The target was an MBL fold metallo-hydrolase from Bacteroidota, possibly one domain of it: MVHSLKNDSIGNFRVIETPGHSAGHISLFRERDGVLIIGDAATNMNLLTTVPGLGLPPKIFTSDQQQNIRSLQKLAGLNPSMICFGHGPVMRNTDRKFEQFAAKCVSWFNS

The starting binder was a nanobody: DVQLVESGGGLVQPGGSLRLSCAASESIFSGNAMAWYRQGPGEQRELVAVISEYGRTTYADSVKGRFTISRDNAKNMVYLLMSNLRPEDTAVYYCNRILGGPWGQGTQVTVSS

Here is the predicted structure of the unmutated complex.
């Protein structure tokens, strides 16, 4: 995605309000093919080890973690096909793994 | 401090032109891709145009060929030159970094005959 932004047009992205990491944080969703630019609501890389894998950004960089997790639930509800992250490689959302990740985050916060 | 101020909106006839300006604080602007968004009546906010820190531009399909985004890194300014305006372009226009942050009040663009 990042390296493919060479063209004059990338289709139509709608804004999804996803506060938590910051108060005005947004994600961008392209309906035609289900591409989600998630921003900083989640990572696909351990920021310490650089090993790929879905995770939450470190708590110290997130202003309201409970709100961020509610935002992740909202994004999971979009059923995205492909997710682009600020940190880590692009992920194809096979086998509902993003939805499973969001559910795990909710479980951790409620426990 | 005011972090984002959009200006330059107004009432224009179809086919007209407007140039929007955005003054951004250093913390929002420096090192970031900047974007224009718009929200029409009863609509969800949508991405209009993006400009990278290095000047690469991209546009939503609905505005490609009619709108031009630009930036002035020395002044922390972002611009949107809108040409051949259509009633569908009627919206409040907002600028921000690509992934949001604090939002300004926006600037109203109304395209009406």
């Amino acid at each position: 995605m990042v390296h493919s932004l060479k063209n004059d047009s990338i289709g139509n992205f709608r804004v999804i309000e996803t506060p938590g990491h910051s108060a005005g944080h947004i994600s961008l969703f392209r309906e035609r093919d289900g591409v989600l630019i998630i921003g900083d609501a989640a990572t696909n890389m351990n920021l310490l080890t650089t090993v790929p894998g879905l995770g939450l950004p470190p708590k110290i960089f997130t202003s309201d973690q409970q709100q961020n997790i509610r935002s992740l639930q909202k994004l999971a509800g979009l059923n995205p096909s492909m997710i682009c992250f600020g940190h880590g490689p692009v992920m194809r959302n096979t086998d509902r793994k993003f939805e499973q990740f969001a559910a795990k985050c909710v479980s951790w916060f409620n426990s | 401090d005011v972090q984002l101020v959009e200006s330059g909106g107004g009432l224009v006839q179809p086919g007209g032109s407007l140039r929007l300006s955005c003054a951004a604080s250093e913390s929002i602007f420096s090192g970031n891709a900047m974007a224009w968004y718009r929200q029409g009546p009863g609509e969800q906010r949508e991405l209009v145009a993006v400009i990278s820190e290095y000047g690469r531009t991209t546009y939503a399909d609905s505005v490609k060929g009619r709108f031009t985004i630009s930036r002035d890194n020395a002044k922390n300014m972002v611009y949107l030159l809108m040409s051949n305006l259509r009633p569908e372009d009627t919206a409040v226009y907002y600028c921000n970094r690509i992934l949001g942050g604090p939002w300004g009040q926006g600037t109203q663009v109304t395209v009406s005959s």

The site combined loops with strands bearing the target's hydrophobic V15 and I26. The binder's framework lay against these through Y37, R45 and W103, its CDR2 met the target loop around I10, and its CDR3 formed backbone hydrogen bonds with target G24 and I26. Numbering is sequential along each chain and follows no antibody scheme. All structures and binding outcomes here were computed, not measured. Each round changed the baseline, the best binder so far.

Round 1 combined R56K, I98V, L99I and G101F. Binder R56 had rested on target K6, I98 had grazed target I26 and L28, and L99 and G101 had supplied the CDR3 backbone bonds. The predicted effect on binding was unfavorable. No reliable pose emerged, so contacts could not explain the loss.

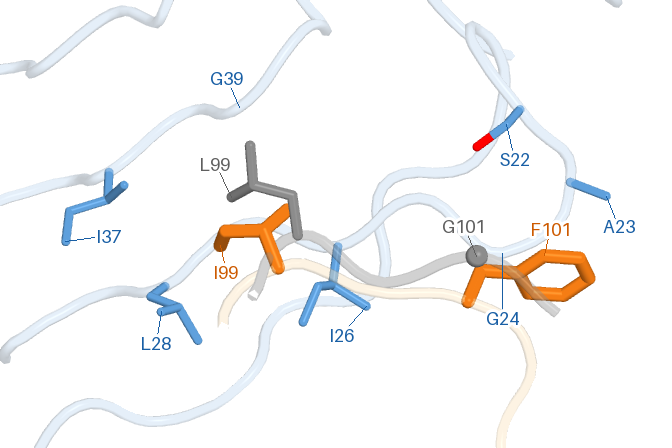
L99I and G101F near target G24, I26 and G39, with old side chains gray, new ones orange and target residues blue. These views use one predicted model apiece and draw its polar contacts as dashes; some don't hold up in repeat predictions, and the text doesn't count them.

Round 2 tried R56V, Y59F, L99Y and G101I. Besides revisiting the K6, I26 and G24 contacts on the target, it changed Y59, whose backbone had bonded to target S9 and I10. The variant was predicted to grip less firmly than the baseline, and its placement was uncertain.

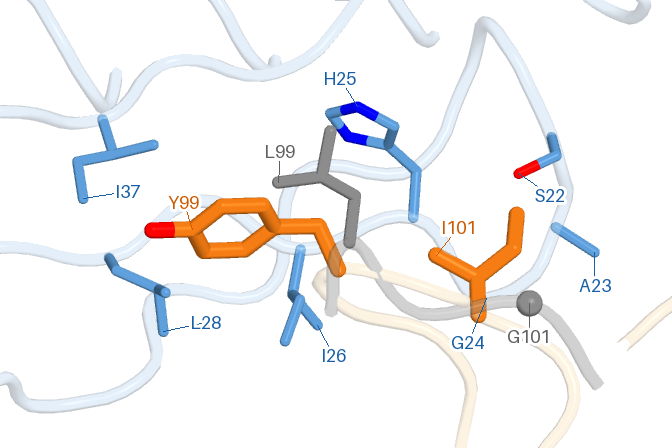
L99Y and G101I, overlaid on the baseline pose near target G24, I26 and I37.

Round 3 made T58S, Y59F, I98F and L99G. The first two positions had met target I10, and the others target I26. The set likely disfavored complex formation, and gave no dependable pose. Glycine at 99 may have cost packing, but its effect was not isolated.

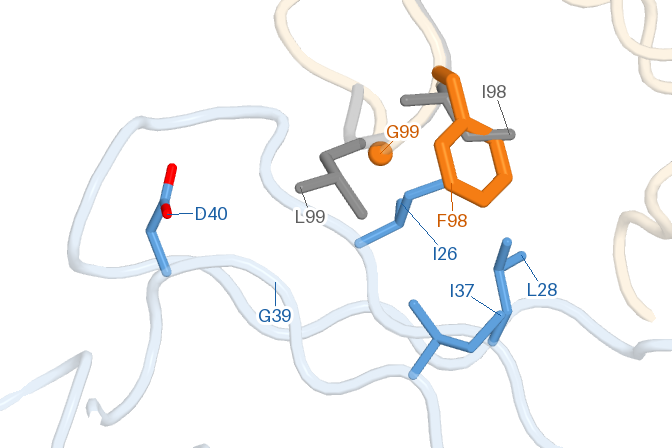
I98F and L99G, overlaid on the baseline pose near target I26, L28 and G39.

Round 4 paired Y59Q with G101F, at residues whose backbones had bonded to target I10 and G24, respectively. The computed effect was unfavorable, with no settled pose. Glycine allows backbone shapes that other residues resist, which position 101 may have needed.

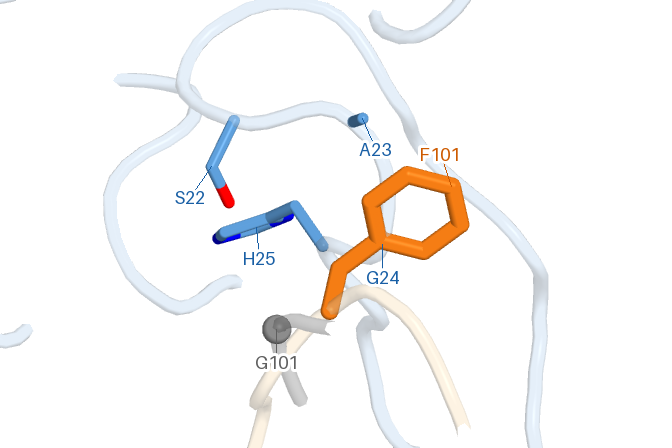
G101F, overlaid on the baseline pose near target S22 through H25.

Round 5 introduced R56W and L99Q, where arginine had leaned on target K6 and leucine on target G39. The modelled grip weakened. The binder could not be placed reliably, though polar glutamine may have been a poor substitute for leucine's hydrophobic surface.

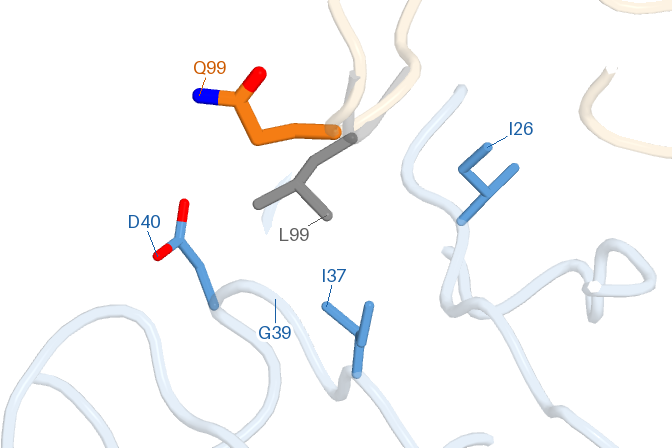
L99Q, overlaid on the baseline pose near target I26, I37 and G39.

Round 6 applied L99H and G101R to the backbone partners of target I26 and G24. The pair likely hindered complex formation. With no trustworthy pose, added polarity and the loss of glycine both remained possible causes.

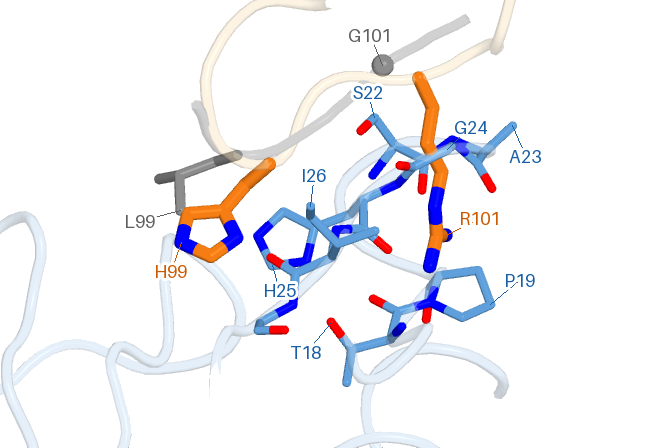
L99H and G101R, overlaid on the baseline pose near target G24, H25 and I26.

Round 7 tested Y59A and L99Y. Y59 had bonded to target S9 and I10, while L99 had bonded to target I26 and touched G39. The predicted effect was favorable, and both substitutions entered the baseline. A59 kept only the backbone bond to target I10. Y99 kept its bond to target I26 and spread across M1, I37, G39 and G86. The larger ring plausibly covered this mostly nonpolar patch better, although the gain belonged to the pair, and L99Y had also been in round 2's losing set.

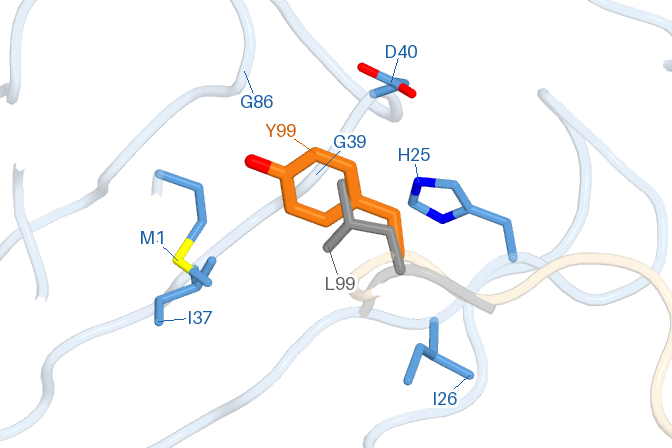
L99Y among target M1, I26, I37, G39 and G86.

Round 8 brought V50F and T58A. V50 had only brushed target I10, while T58 had pressed against it and bonded to the target's D8 backbone. This binder was expected to grip more firmly and became the baseline. Both new residues packed against target I10, binder L47 lost its contact there, and binder D61 gained a backbone hydrogen bond to target N12. A large ring beside a small alanine may have fitted the isoleucine better.

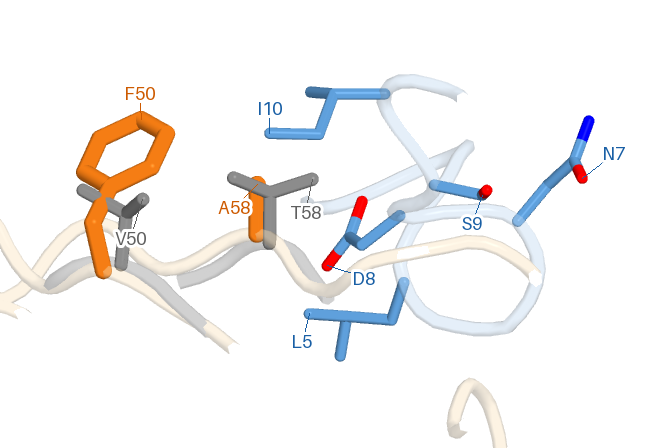
T58A and V50F beside target L5, D8 and I10.

Round 9 made F50W and G100R. F50 had sat against target I10, and G100 had skimmed target G24 and I26. The pair likely disfavored complex formation strongly. No credible pose resulted, and either larger side chain could have crowded the interface.

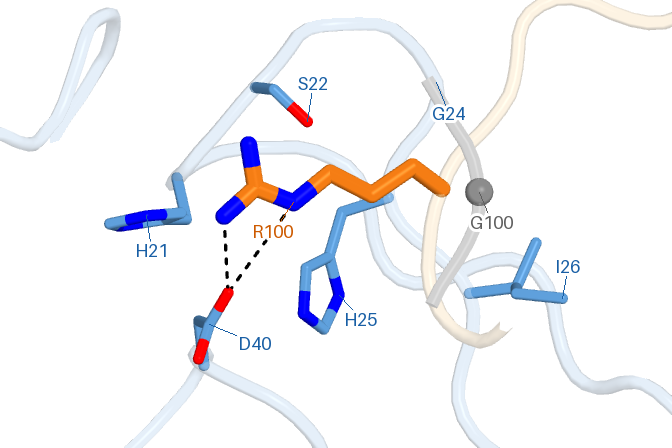
G100R near target G24, H25, I26 and D40.

Round 10 combined A58I, A59Y, Y99F and G101D. The alanines had met the target's D8 to I10 stretch, Y99 had covered target I37 and G39, and G101 had bonded to target G24. The predicted effect was strongly unfavorable. The binder adopted a different pose, with I58 on target C84, Y59 bonded to target R30, F99 on target D40, and D101 lacking a steady partner. Together, the changes apparently undermined the original fit.

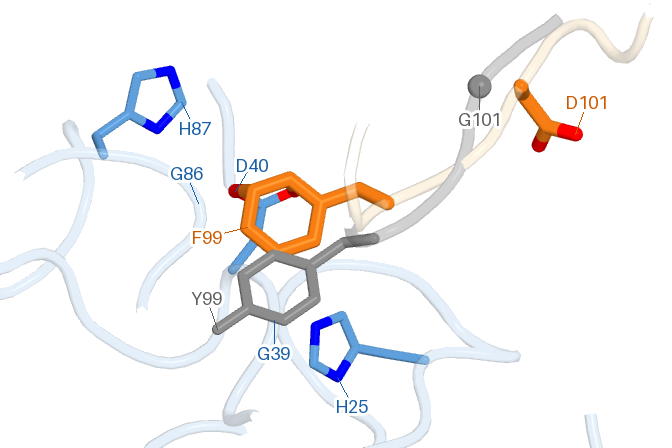
Y99F and G101D near target H25, D40 and H87, with the earlier binder overlaid on the variant's pose.

Round 11 tried A58W, A59S, Y99L and G100D. The alanines had adjoined target I10, Y99 had lain on target I37 and G39, and G100 had grazed target G24 and I26. The computed grip was far weaker, with no clear pose. Bulk at 58 or charge at 100 might have contributed.

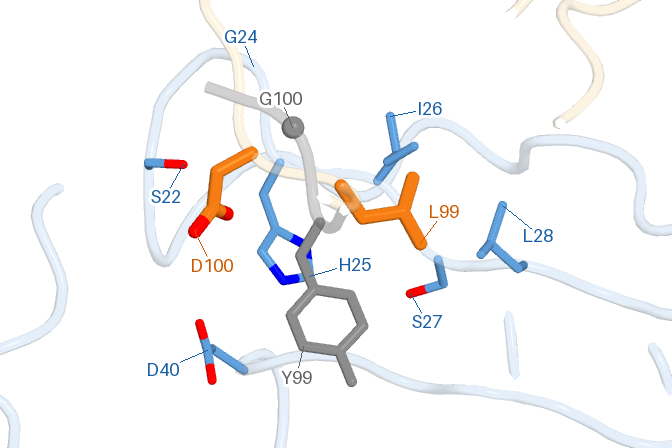
Y99L and G100D, overlaid on the baseline pose near target G24, I26 and D40.

Round 12 introduced S30K, S52N, T57A and Y99F. Neither serine had held a steady contact, T57 had brushed target D8, and Y99 had engaged target I26, I37 and G39. The set likely favored complex formation, and all four were carried forward. F99 preserved the tyrosine's contacts, suggesting that the ring sufficed for them. The other new residues had no lasting partners, while binder S62 gained a hydrogen bond to target N12. Contacts at the substituted positions did not explain the gain.

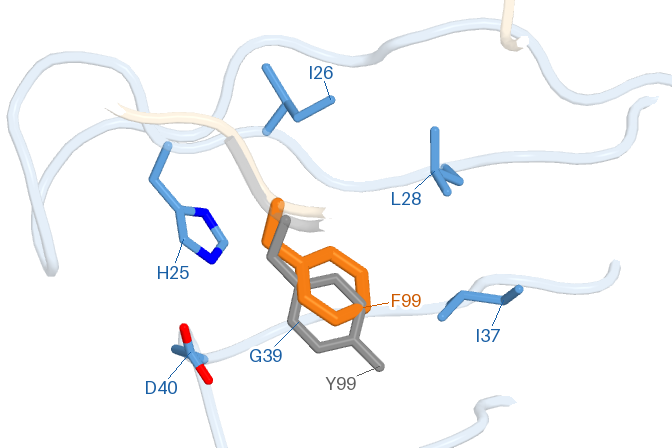
Y99F beside target I26, I37 and G39.

Round 13 paired F29L with F99Y. F29 had made no steady contact, while F99 had bonded to target I26 and covered I37 and G39. The modelled effect was favorable, making this the baseline. Y99 retained those contacts, packed against target M1 and hydrogen-bonded to its backbone, although binder Q44 lost its contact with target R14. The restored hydroxyl offered a plausible explanation, but an indirect contribution from L29, still without a partner, could not be excluded.

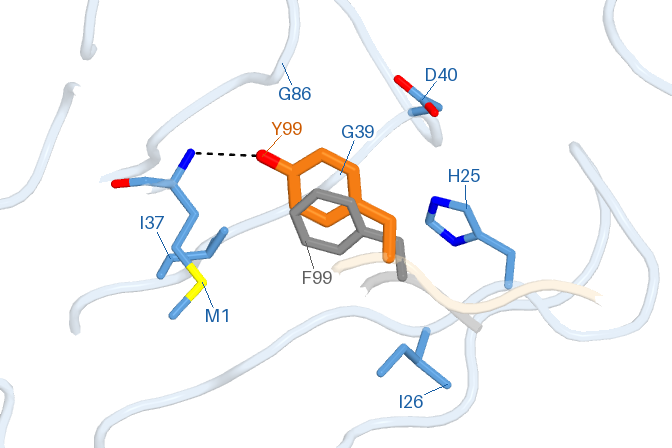
F99Y beside target M1, I26, I37 and G39.

Round 14 made A58L and G101D, where alanine had touched target I10 and glycine had bonded to target G24. The binder was predicted to hold far less firmly and could not be placed confidently. As in round 10, enlarging both positions may have disrupted a close fit.

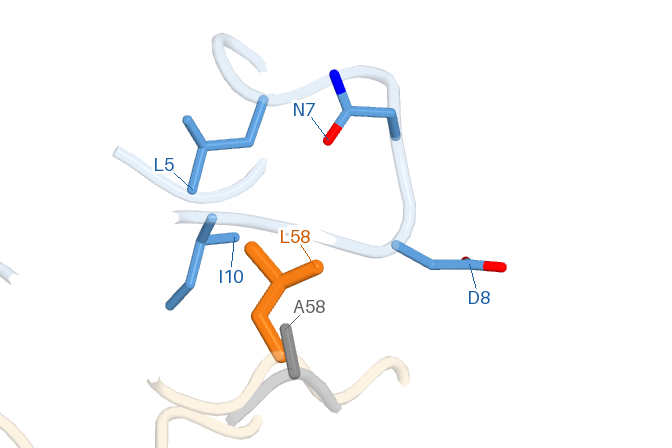
A58L, overlaid on the baseline pose near target L5, D8 and I10.

Round 15 tested F50Y and G100P. By now F50 lay against target M1, V2 and I10, while G100 lightly touched target G24 and I26. The pair likely made complex formation much less favorable, and the pose was unresolved. A hydroxyl may have suited the hydrophobic patch poorly, or proline may have distorted CDR3.

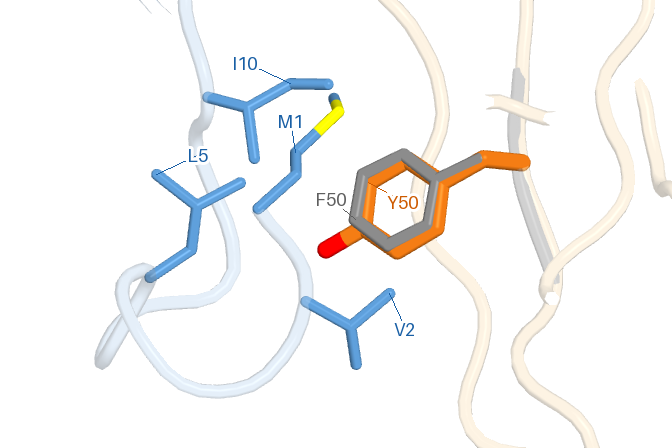
F50Y, overlaid on the baseline pose near target M1, V2 and I10.

Round 16 brought N52Y and I98P. N52 had just reached target V2, and I98 had nestled against target M1 and L28. The computed effect was strongly unfavorable, with no reliable pose. Proline could have strained the backbone beside binder Y99, though the added bulk at 52 was another candidate.

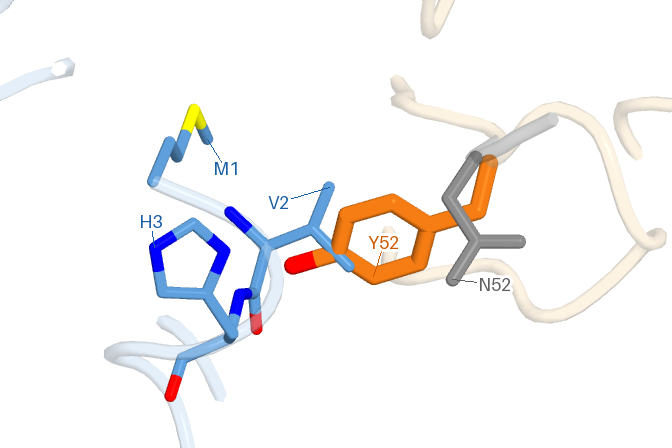
N52Y, overlaid on the baseline pose near target M1, V2 and H3.

Round 17 tried I98L and Y99L. Both old residues had touched target M1, with I98 also on target L28 and Y99 on target I37 and G39. The expected grip was far weaker. Both leucines met target L28, and L99 kept its contacts with target I26 and G39, but neither reached M1 or I37. That lost coverage probably mattered, since the backbone bond to I26 survived.

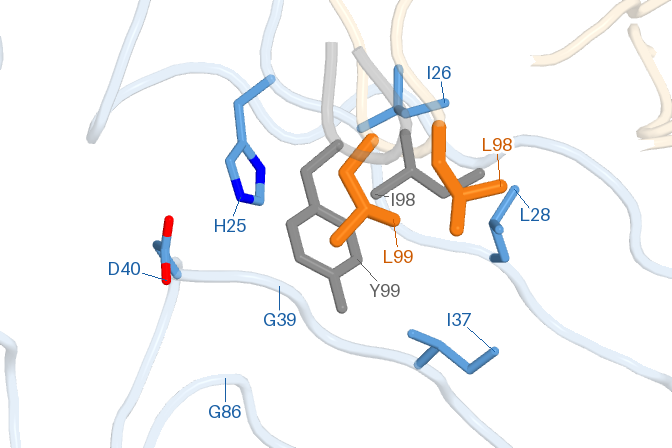
Y99L and I98L near target I26, L28, I37 and G39.

Round 18 combined F50Y and N52F. F50 had covered target M1, V2 and I10, and N52 had grazed target V2. The pair likely disfavored complex formation by a wide margin, leaving no convincing pose. This second loss with Y50 cast suspicion on the hydroxyl, though it was never tested alone.

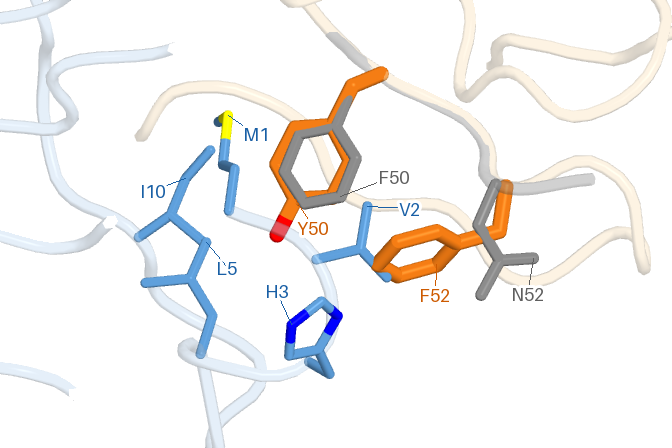
F50Y and N52F, overlaid on the baseline pose near target M1, V2 and I10.

Round 19 made G31N, F50V, A58N and A59Y. G31 had lacked a steady partner, F50 had spanned target M1, V2 and I10, and both alanines had touched I10, A59 only faintly. The predicted effect was unfavorable. N31 stayed unengaged, N58 packed against target I10, and Y59 regained backbone bonds to target S9 and I10. However, V50 scarcely reached I10, and binder D61 and S62 lost hydrogen bonds to target G11 and N12. Those losses presumably outweighed the gains.

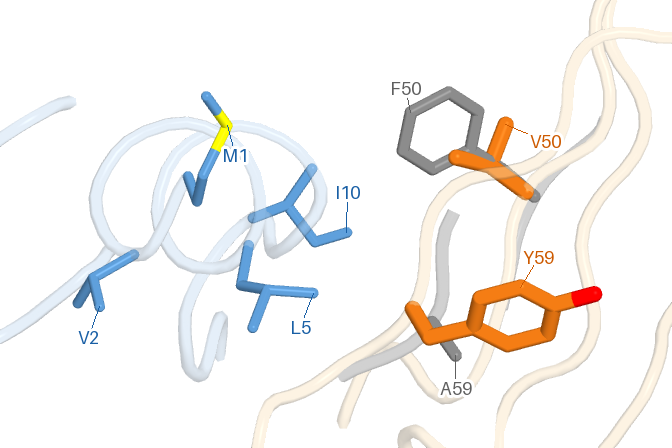
A59Y and F50V near target M1, V2, L5 and I10.

The best design came from round 13 and was predicted to bind far better than the start, with a confidently modelled interface. It carried F29L, S30K, V50F, S52N, T57A, T58A, Y59A and L99Y.

Its sequence was: DVQLVESGGGLVQPGGSLRLSCAASESILKGNAMAWYRQGPGEQRELVAFINEYGRAAAADSVKGRFTISRDNAKNMVYLLMSNLRPEDTAVYYCNRIYGGPWGQGTQVTVSS

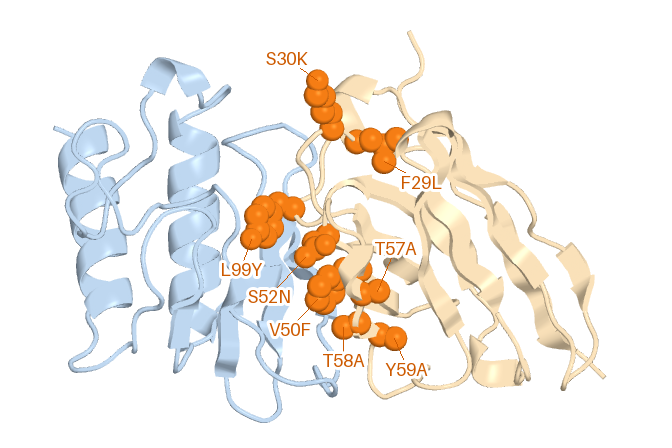
The final complex, with the target pale blue, the binder pale orange and side chains that differ from the start as orange spheres.

For this target, the predictions favored hydrophobic packing built around backbone hydrogen bonds. On the binder, that meant phenylalanine at 50 against target M1, V2 and I10, with small alanines at 58 and 59. In CDR3 it meant isoleucine at 98 against target M1 and L28, and an aromatic ring at 99 over target I37 and G39, preferably tyrosine, which could also bond to M1.

The unchanged framework carried much of the rest. Binder Y37 and W103 covered target I26, R45 and L47 paired with the backbones of target V15 and F13, and D61 and S62 bonded to target G11 and N12. Binder D61 also formed a salt bridge with target R32.

The predictions argued against replacing the binder's glycines at 100 and 101 or its isoleucine at 98, putting bulky residues at 52 or 58, exchanging F50, or placing an aliphatic or strongly polar side chain at 99. Every round changed several residues, so these preferences describe combinations more securely than single substitutions.